Designing a two-helix minibinder against a Bet v I/Major latex protein domain

The surface covered by the binder consisted of one face of a long helix, together with neighbouring loops and strands, on a Bet v I/Major latex protein domain-containing protein from Hypocreomycetidae. All structures and all changes in binding described here were predicted by computation, and none was checked by measurement.

Target sequence: MSVDDLQGRIVLASIRETINAPANEIWPFLSAIGAERILIPGCTRSSILKGHGKDAVRRVYFGDTFFDEKILECDSMTYKLTYEVVEPNSSPATGVLAAAQLHPSESDGTTIITWVSGANTVPYEYKAVLEEQALGFCKGQVESLRRLTTSTK

Starting binder, 63 residues: SEEELEEERRRLLAELRRYARAMRRAFENDDASPEDRAALIAFFFSILSELRRVYDELRRRRR

Co-folded model of the target and the binder:
Amino acid sequence: MSVDDLQGRIVLASIRETINAPANEIWPFLSAIGAERILIPGCTRSSILKGHGKDAVRRVYFGDTFFDEKILECDSMTYKLTYEVVEPNSSPATGVLAAAQLHPSESDGTTIITWVSGANTVPYEYKAVLEEQALGFCKGQVESLRRLTTSTK
Amino acid sequence: SEEELEEERRRLLAELRRYARAMRRAFENDDASPEDRAALIAFFFSILSELRRVYDELRRRRR
């Protein structure tokens, strides 16, 4: 279970889902830092502010609103992407971090993806709505990955 | 005023809850278009951004 990646943060979402594609076909889309328009639901624009891979900072836009995210892990050996929201932060939650990991199944060409999201502080009145948003966001990204890896053969 | 900020905070939170529910339903409904999903998400984050500004101002006034 990947909630340990949150390092004691308040959990906003934790999902485990199956993608009917091999992990080596999913990973290029999950790890394409700077190309988030194809992955993140509602993303209208994204760019790399600096770096590439681990320690890169990406800017992800939703209309005129954006979040800057630092990539903490981008490891193709373990299929793990970890990232955190840095300032400026458009959310009232602080210390937001997420982690996704692919767990391949060699026997049937499928992959289990785990995705967690959490925050150091969440104002009490906002916890339920931020949980709902985070859950939809994680599921929406998984759906993007499913669409992007659908075989045409 | 601080009272106006608190009222705006409550209003924005109510809107945020409405859009969060609409967004979740749109992801669960295969008939929802990609454009509709994108618009809901953009509206959600625009409200979230304004809410952060209101939060920051309230904290500033209460220091």
């Amino acid at each position: 279970m990947s909630v340990d990646d949150l390092q004691g943060r308040i959990v906003l979402a934790s999902i485990r889902e199956t993608i009917n594609a091999p992990a080596n076909e999913i990973w290029p889309f999950l790890s394409a830092i700077g190309a988030e328009r194809i992955l993140i639901p509602g993303c209208t624009r994204s760019s790399i502010l600096k770096g590439h891979g681990k320690d890169a900072v990406r800017r992800v836009y939703f209309g005129d609103t954006f979040f800057d995210e630092k990539i903490l892990e981008c490891d193709s050996m373990t299929y793990k992407l970890t990232y955190e929201v840095v300032e400026p932060n458009s959310s009232p939650a602080t210390g937001v971090l997420a982690a996704a990991q692919l767990h391949p199944s060699e026997s049937d060409g499928t992959t289990i993806i785990t995705w967690v999201s959490g925050a150091n502080t969440v104002p009490y009145e906002y916890k339920a709505v931020l949980e709902e948003q985070a859950l939809g966001f994680c599921k929406g990204q998984v759906e993007s990955l499913r669409r992007l890896t659908t075989s045409t053969k | 005023s601080e009272e106006e900020l608190e009222e705006e905070r409550r209003r924005l939170l109510a809107e945020l809850r409405r859009y969060a529910r609409a967004m979740r339903r749109a992801f669960e409904n295969d008939d929802a278009s990609p454009e509709d999903r994108a618009a809901l998400i953009a509206f959600f984050f625009s409200i979230l951004s304004e809410l952060r500004r209101v939060y920051d101002e309230l904290r500033r006034r209460r220091r």

At the start, the binder's first helix ran along the target helix from E125 to G140 and reached target P41. Its second helix covered the target loops at P41–G42 and N89–P92 and the strand residues F62, T65 and F67, and also met the target helix. Each variant was made from, and compared with, the best design so far, called the template. Substitutions always refer to the binder.

Variant 1. The predicted consequence of R52K+Y55W was strengthened binding. On the second helix, R52 had hydrogen-bonded to the backbone of target N89 and S91. Lysine kept only the N89 bond but added contact with target P92. At position 55, tyrosine had rested on target Y126 alone, whereas tryptophan also reached P92 and P123. Proline rings stack well against aromatic faces, so the larger indole may have suited this patch, although the two substitutions were not separated. Both entered the template.

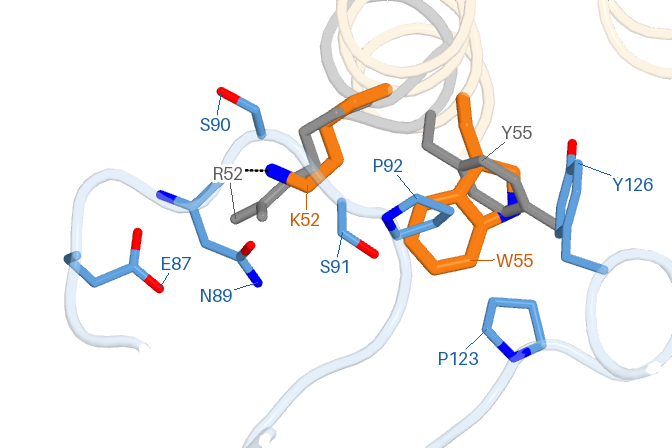
R52K+Y55W beside target N89 to P92, P123 and Y126, with old side chains in gray, new ones in orange and target residues in blue. Dashes in these pictures mark polar contacts in a single prediction; the text follows the consensus of the predictions, so the two can differ.

Variant 2. Modelled in complex with the target, A20V+R24V seemed a stronger binder. Both positions lay on the first helix, facing the target helix. V20 retained alanine's contacts with target V129 and E132 and added Q133. V24 gave up the arginine's salt bridge with target E132 and only grazed E132 and G136. Exposed salt bridges often contribute little, and closer nonpolar packing may have outweighed this one. The pair was carried forward.

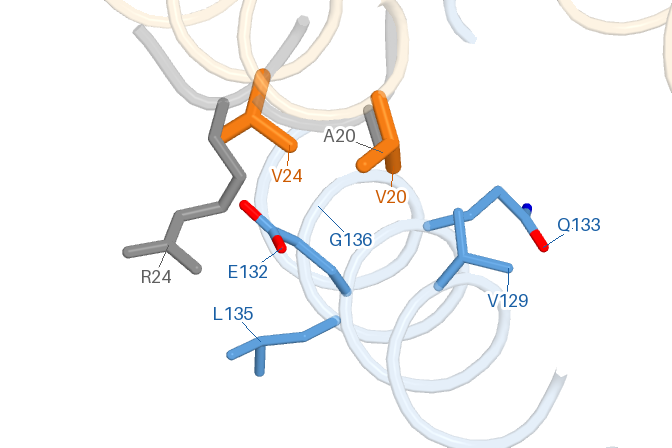
A20V+R24V facing target V129, E132, Q133 and G136.

Variant 3. S49N+K52N was predicted to compromise affinity severely. N49 settled against target S90, which serine had only brushed. N52, however, lost lysine's hydrogen bond to target N89 and scarcely reached S90, S91 and P92. Several contacts elsewhere also disappeared, including that of binder F45 with target Q133. Asparagine was plausibly too short to lie along this loop, though position 49 may have shared the blame. The template was retained.

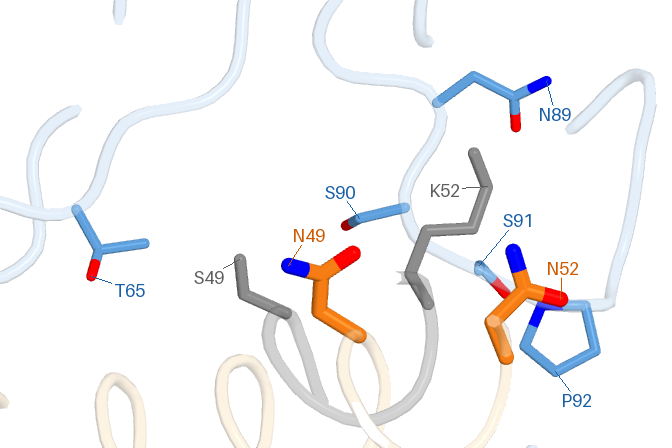
S49N+K52N near target T65 and the N89 to P92 loop.

Variant 4. For I41T, the computed binding call was a large improvement over the template. On the second helix, isoleucine had touched target P41, G42, F62 and F137, while threonine kept only G42 and F62. The hydrogen bonds from binder R17 and K52 to the target backbone were also lost. These contacts did not explain the gain. One possibility was that a smaller, more polar side chain sat more comfortably beside the target loop. I41T joined the template.

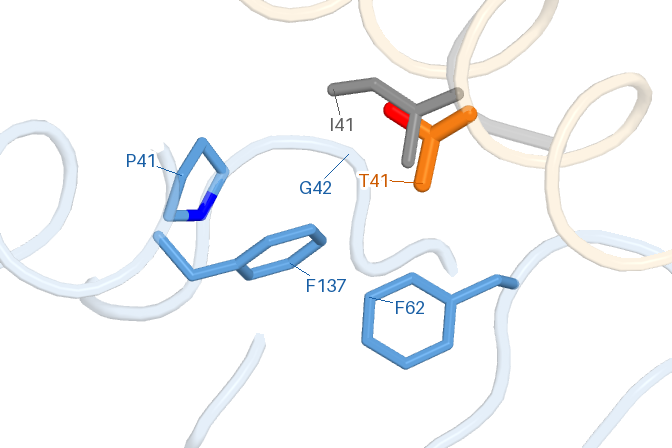
I41T among target P41, G42, F62 and F137.

Variant 5. F44E+L48F had the predicted consequence of weakening binding. In the middle of the second helix, F44 had lain against target V129 and Q133. Glutamate made a hydrogen bond to Q133 but abandoned that packing. F48 kept leucine's contacts with target S91 and P92 and extended to L130 and Q133. The wider reach did not rescue the pair, perhaps because a charge had replaced an aromatic ring beside a nonpolar valine. Neither substitution was kept.

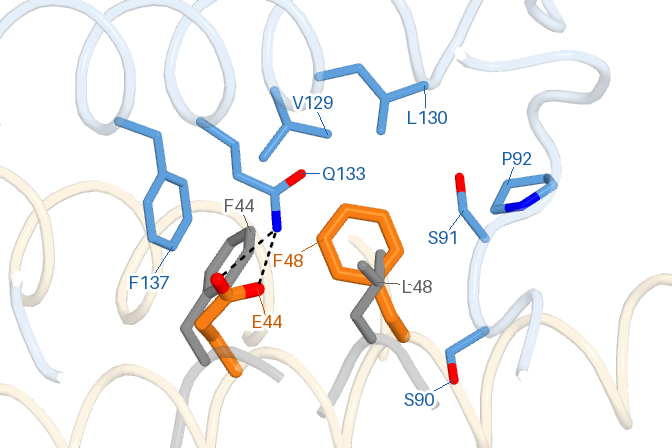
F44E+L48F near target S91, P92, V129, L130 and Q133.

Variant 6. In the modelled complex, F44L+F45L appeared to be a much weaker binder. L44 lost target V129 and made only glancing contact with Q133. L45 still met target F62, T65 and F67 but no longer reached F137, and binder L48 slipped off target P92. Leucine preserved the hydrophobic character of both positions, so the result suggested that the size and flat shape of one or both rings mattered. The template stood.

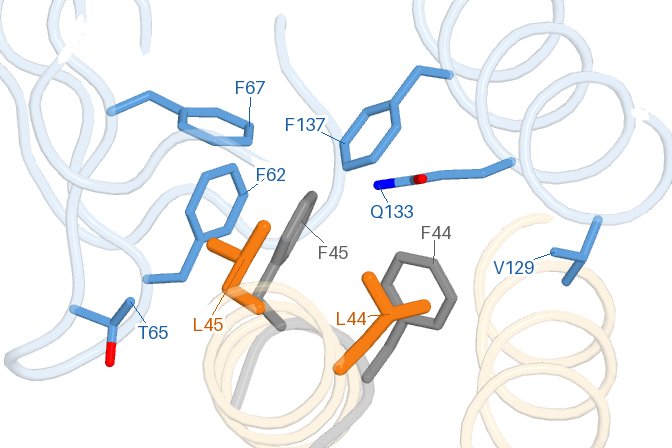
F44L+F45L against target F62, T65, F67, V129, Q133 and F137.

Variant 7. The R17M+F44L substitutions were expected to reduce affinity sharply. On the first helix, methionine kept arginine's contact with target V129 and added A128. L44 again lost V129, retaining only Q133. New salt bridges from binder R21 and D30 to target E132 and R147, respectively, did not compensate. Two poor variants now shared F44L, which cast suspicion on it without isolating it. The pair was discarded.

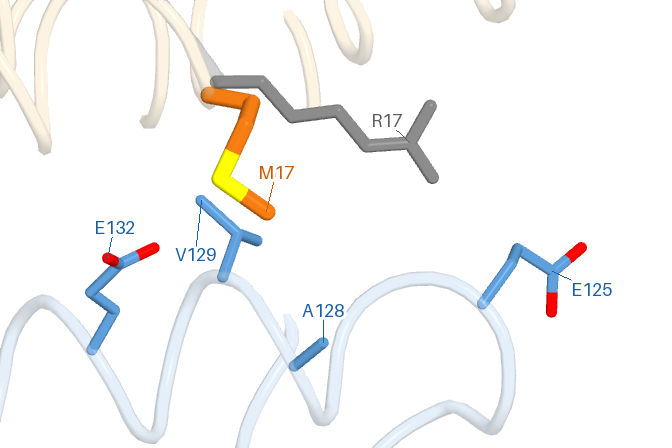
R17M beside target E125, A128, V129 and E132.

Variant 8. With R17Q+F44V, predicted binding fell below that of the template. Glutamine touched target V129 as arginine had. V44 lost V129 and hardly met Q133, while binder L48 came away from target S91 and P92. Every nonaromatic replacement at position 44 had thus lost V129, consistent with a need for a ring to span that gap. The template did not change.

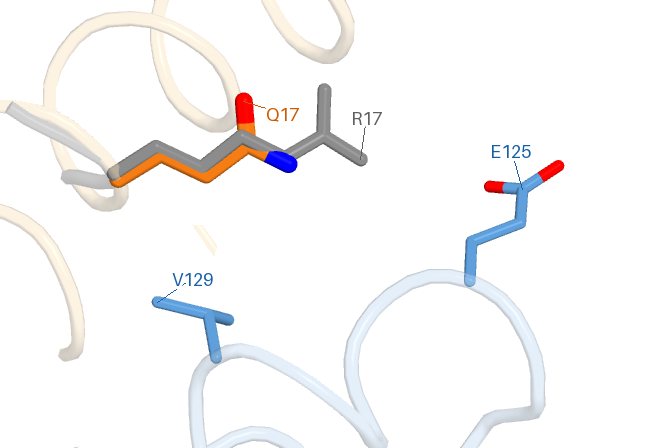
R17Q beside target E125 and V129.

Variant 9. The computed consequence of P34K was essentially preserved binding. Near the start of the second helix, neither proline nor lysine made steady contact with the target, which probably explained why so different a side chain mattered so little. The template kept proline.

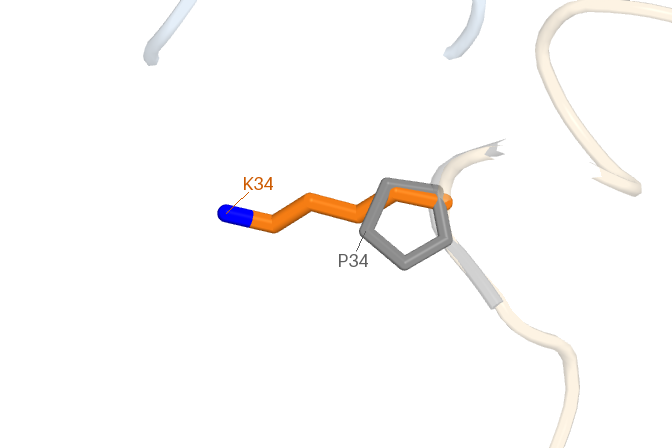
P34K, with no target residue close enough to be drawn.

Variant 10. Modelled with the target, R17K+F27E looked a far weaker binder. K17 held only a faint contact with target V129. Late in the first helix, F27 had covered target P41, G136 and F137, but glutamate lost all three and merely skimmed G140. Binder M23 and V24 also lost their contacts with target F137 and G136, respectively. A glycine leaves an open stretch of helix on which a ring can rest, and a carboxylate probably suited this nonpolar patch badly, though R17K could have contributed. Neither was adopted.

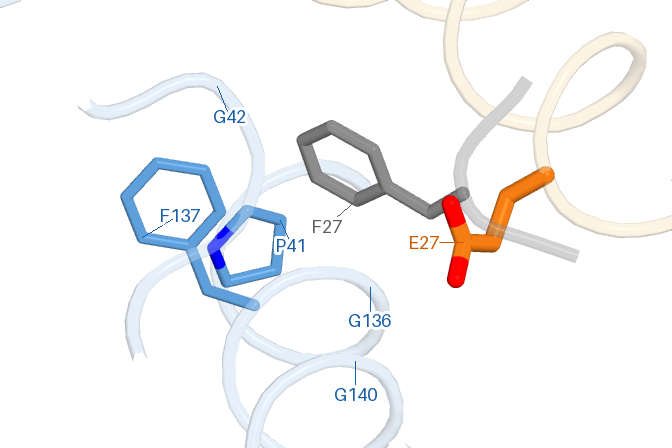
F27E facing target P41, G136, F137 and G140.

Variant 11. M23F was predicted to lower affinity greatly. Methionine and phenylalanine both contacted target Q133 and F137 from the first helix, and binder R9 and R17 even gained hydrogen bonds to the target. The contacts therefore offered no explanation. A flexible methionine may have fitted a space that a rigid ring could not occupy without strain. M23 stayed.

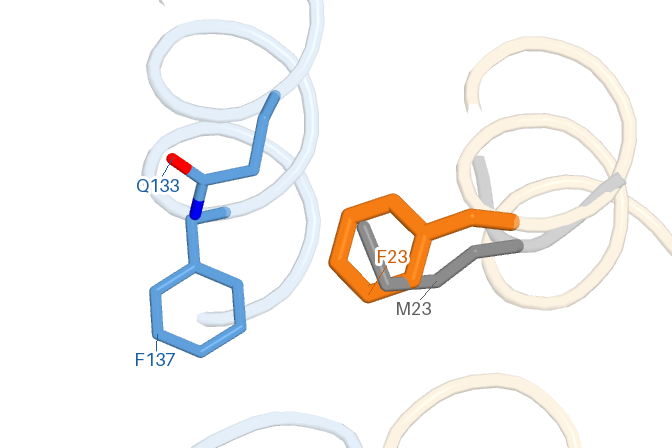
M23F against target Q133 and F137.

Variant 12. The binding prediction for F44Y+L51A improved on that for the template. Tyrosine preserved the ring's packing against target V129 and Q133 and added a hydrogen bond to Q133. It thus combined what phenylalanine and glutamate had each supplied separately, a plausible source of the gain. Farther along the second helix, A51 still touched target Y126 as leucine had, and binder L16 now met Y126 too, so the smaller side chain may also have helped. Both substitutions entered the template.

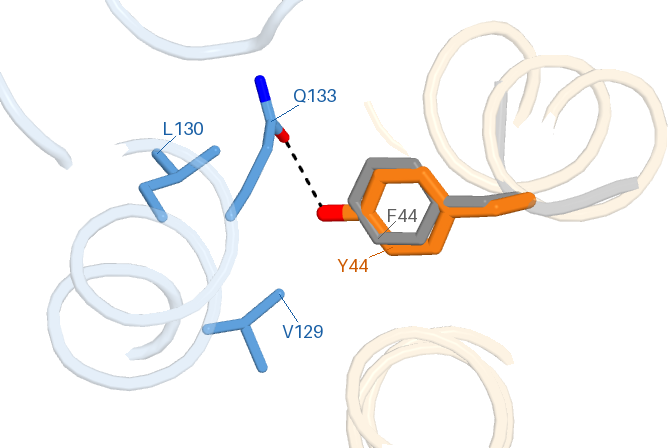
F44Y beside target V129, L130 and Q133.

Variant 13. As a consequence of R37T, predicted binding remained about the same. Early in the second helix, R37 had placed its positive charge near target R147. Threonine removed that pairing and lightly touched target G42. Any repulsion was presumably mild, as water could screen two mobile side chains. The template kept arginine.

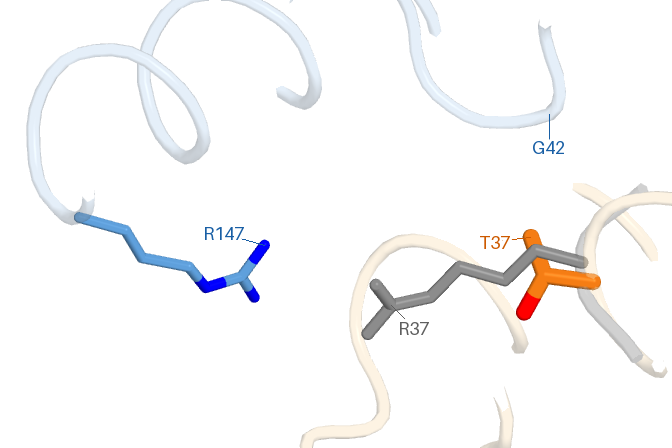
R37T near target G42 and R147.

Variant 14. The A51I+K52R variant seemed a weaker binder when modelled in the complex. Isoleucine, like alanine, touched only target Y126. Arginine restored the backbone hydrogen bonds to target N89 and S91 but lost lysine's contact with P92. Added bulk at 51 or poorer packing at 52 could have been responsible, and the extra hydrogen bonds were evidently not enough to offset the cost. The pair was set aside.

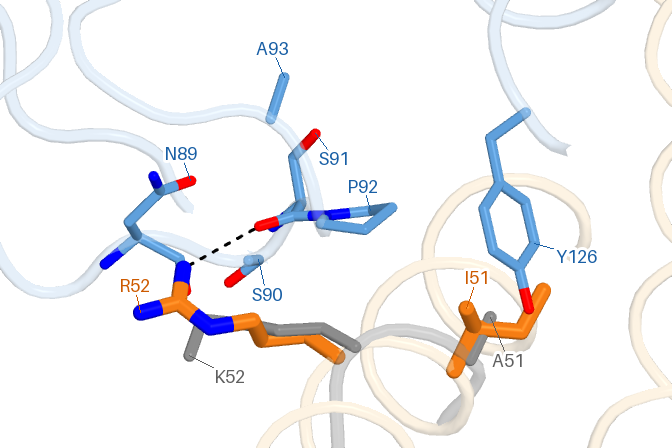
A51I+K52R near target N89 to P92 and Y126.

Variant 15. V20A+S49G was expected to impair affinity heavily. A20 kept target E132 and Q133 but lost V129, and binder F27 shifted off target P41 and F137. G49, like serine, had only marginal contact near target S90. The loss agreed with a role for V20 in seating the first helix, but glycine also tends to destabilize helices, so the cause remained ambiguous. The template was unchanged.

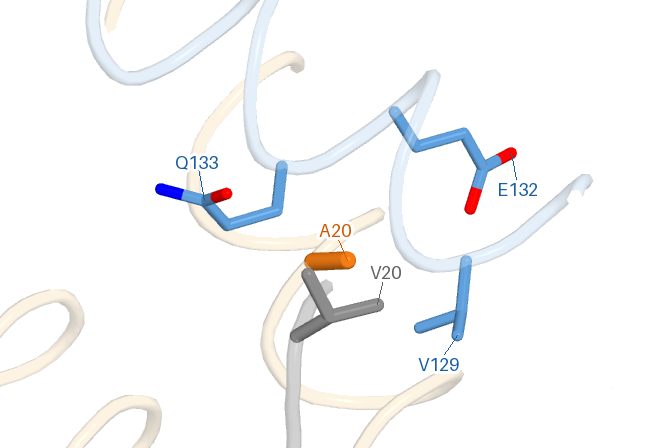
V20A facing target V129, E132 and Q133.

Variant 16. For P34K+A38D, the computed call was roughly level with the template. This time K34 hydrogen-bonded to the backbone of target C43, where proline had made no steady contact. D38 packed against target G42 and T44, which alanine had only grazed. Polar contacts at this edge may have done little more than replace contacts with water. The pair was not carried forward.

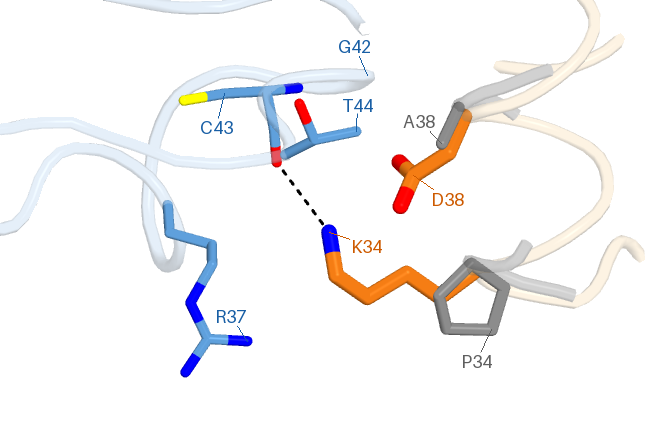
P34K+A38D near target G42, C43 and T44.

The best design was therefore variant 12, which carried A20V+R24V+I41T+F44Y+L51A+R52K+Y55W. Its interface was modelled with confidence, and its predicted binding was far better than that of the starting design.

Final binder: SEEELEEERRRLLAELRRYVRAMVRAFENDDASPEDRAALTAFYFSILSEAKRVWDELRRRRR

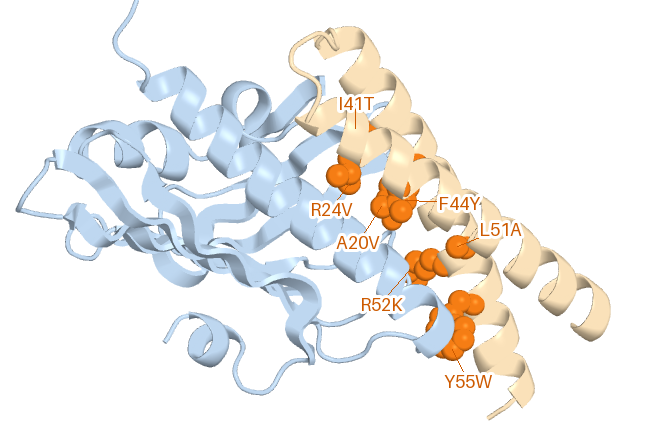
The final complex, with the target in pale blue, the binder in pale orange and the side chains that differ from the start as orange spheres.

Overall, the predictions favored close packing along the target helix and its adjoining patches. The binder's first helix did best with valine at 20 against target V129, flexible methionine at 23 against F137, and phenylalanine at 27 over P41 and G136. The second did best with small, polar threonine at 41 beside target G42, tyrosine at 44 on V129 and Q133, and phenylalanine at 45 among F62, F67 and F137. Toward its end, the favored arrangement placed L48 and a long lysine at 52 along the target's S90 to P92 loop, with alanine at 51 and tryptophan at 55 against Y126. Only the preferences at 23 and 41 came from single substitutions, so the others were less certain.

The predictions disfavored phenylalanine at binder position 23, as well as variants that removed the rings at 27, 44 or 45, shortened 20 or 52, or put glycine at 49. Changes at 34, 37 and 38 made little difference. Extra salt bridges and hydrogen bonds were no reliable guide to predicted binding, and the combinations that fared best kept the central aromatic rings in place.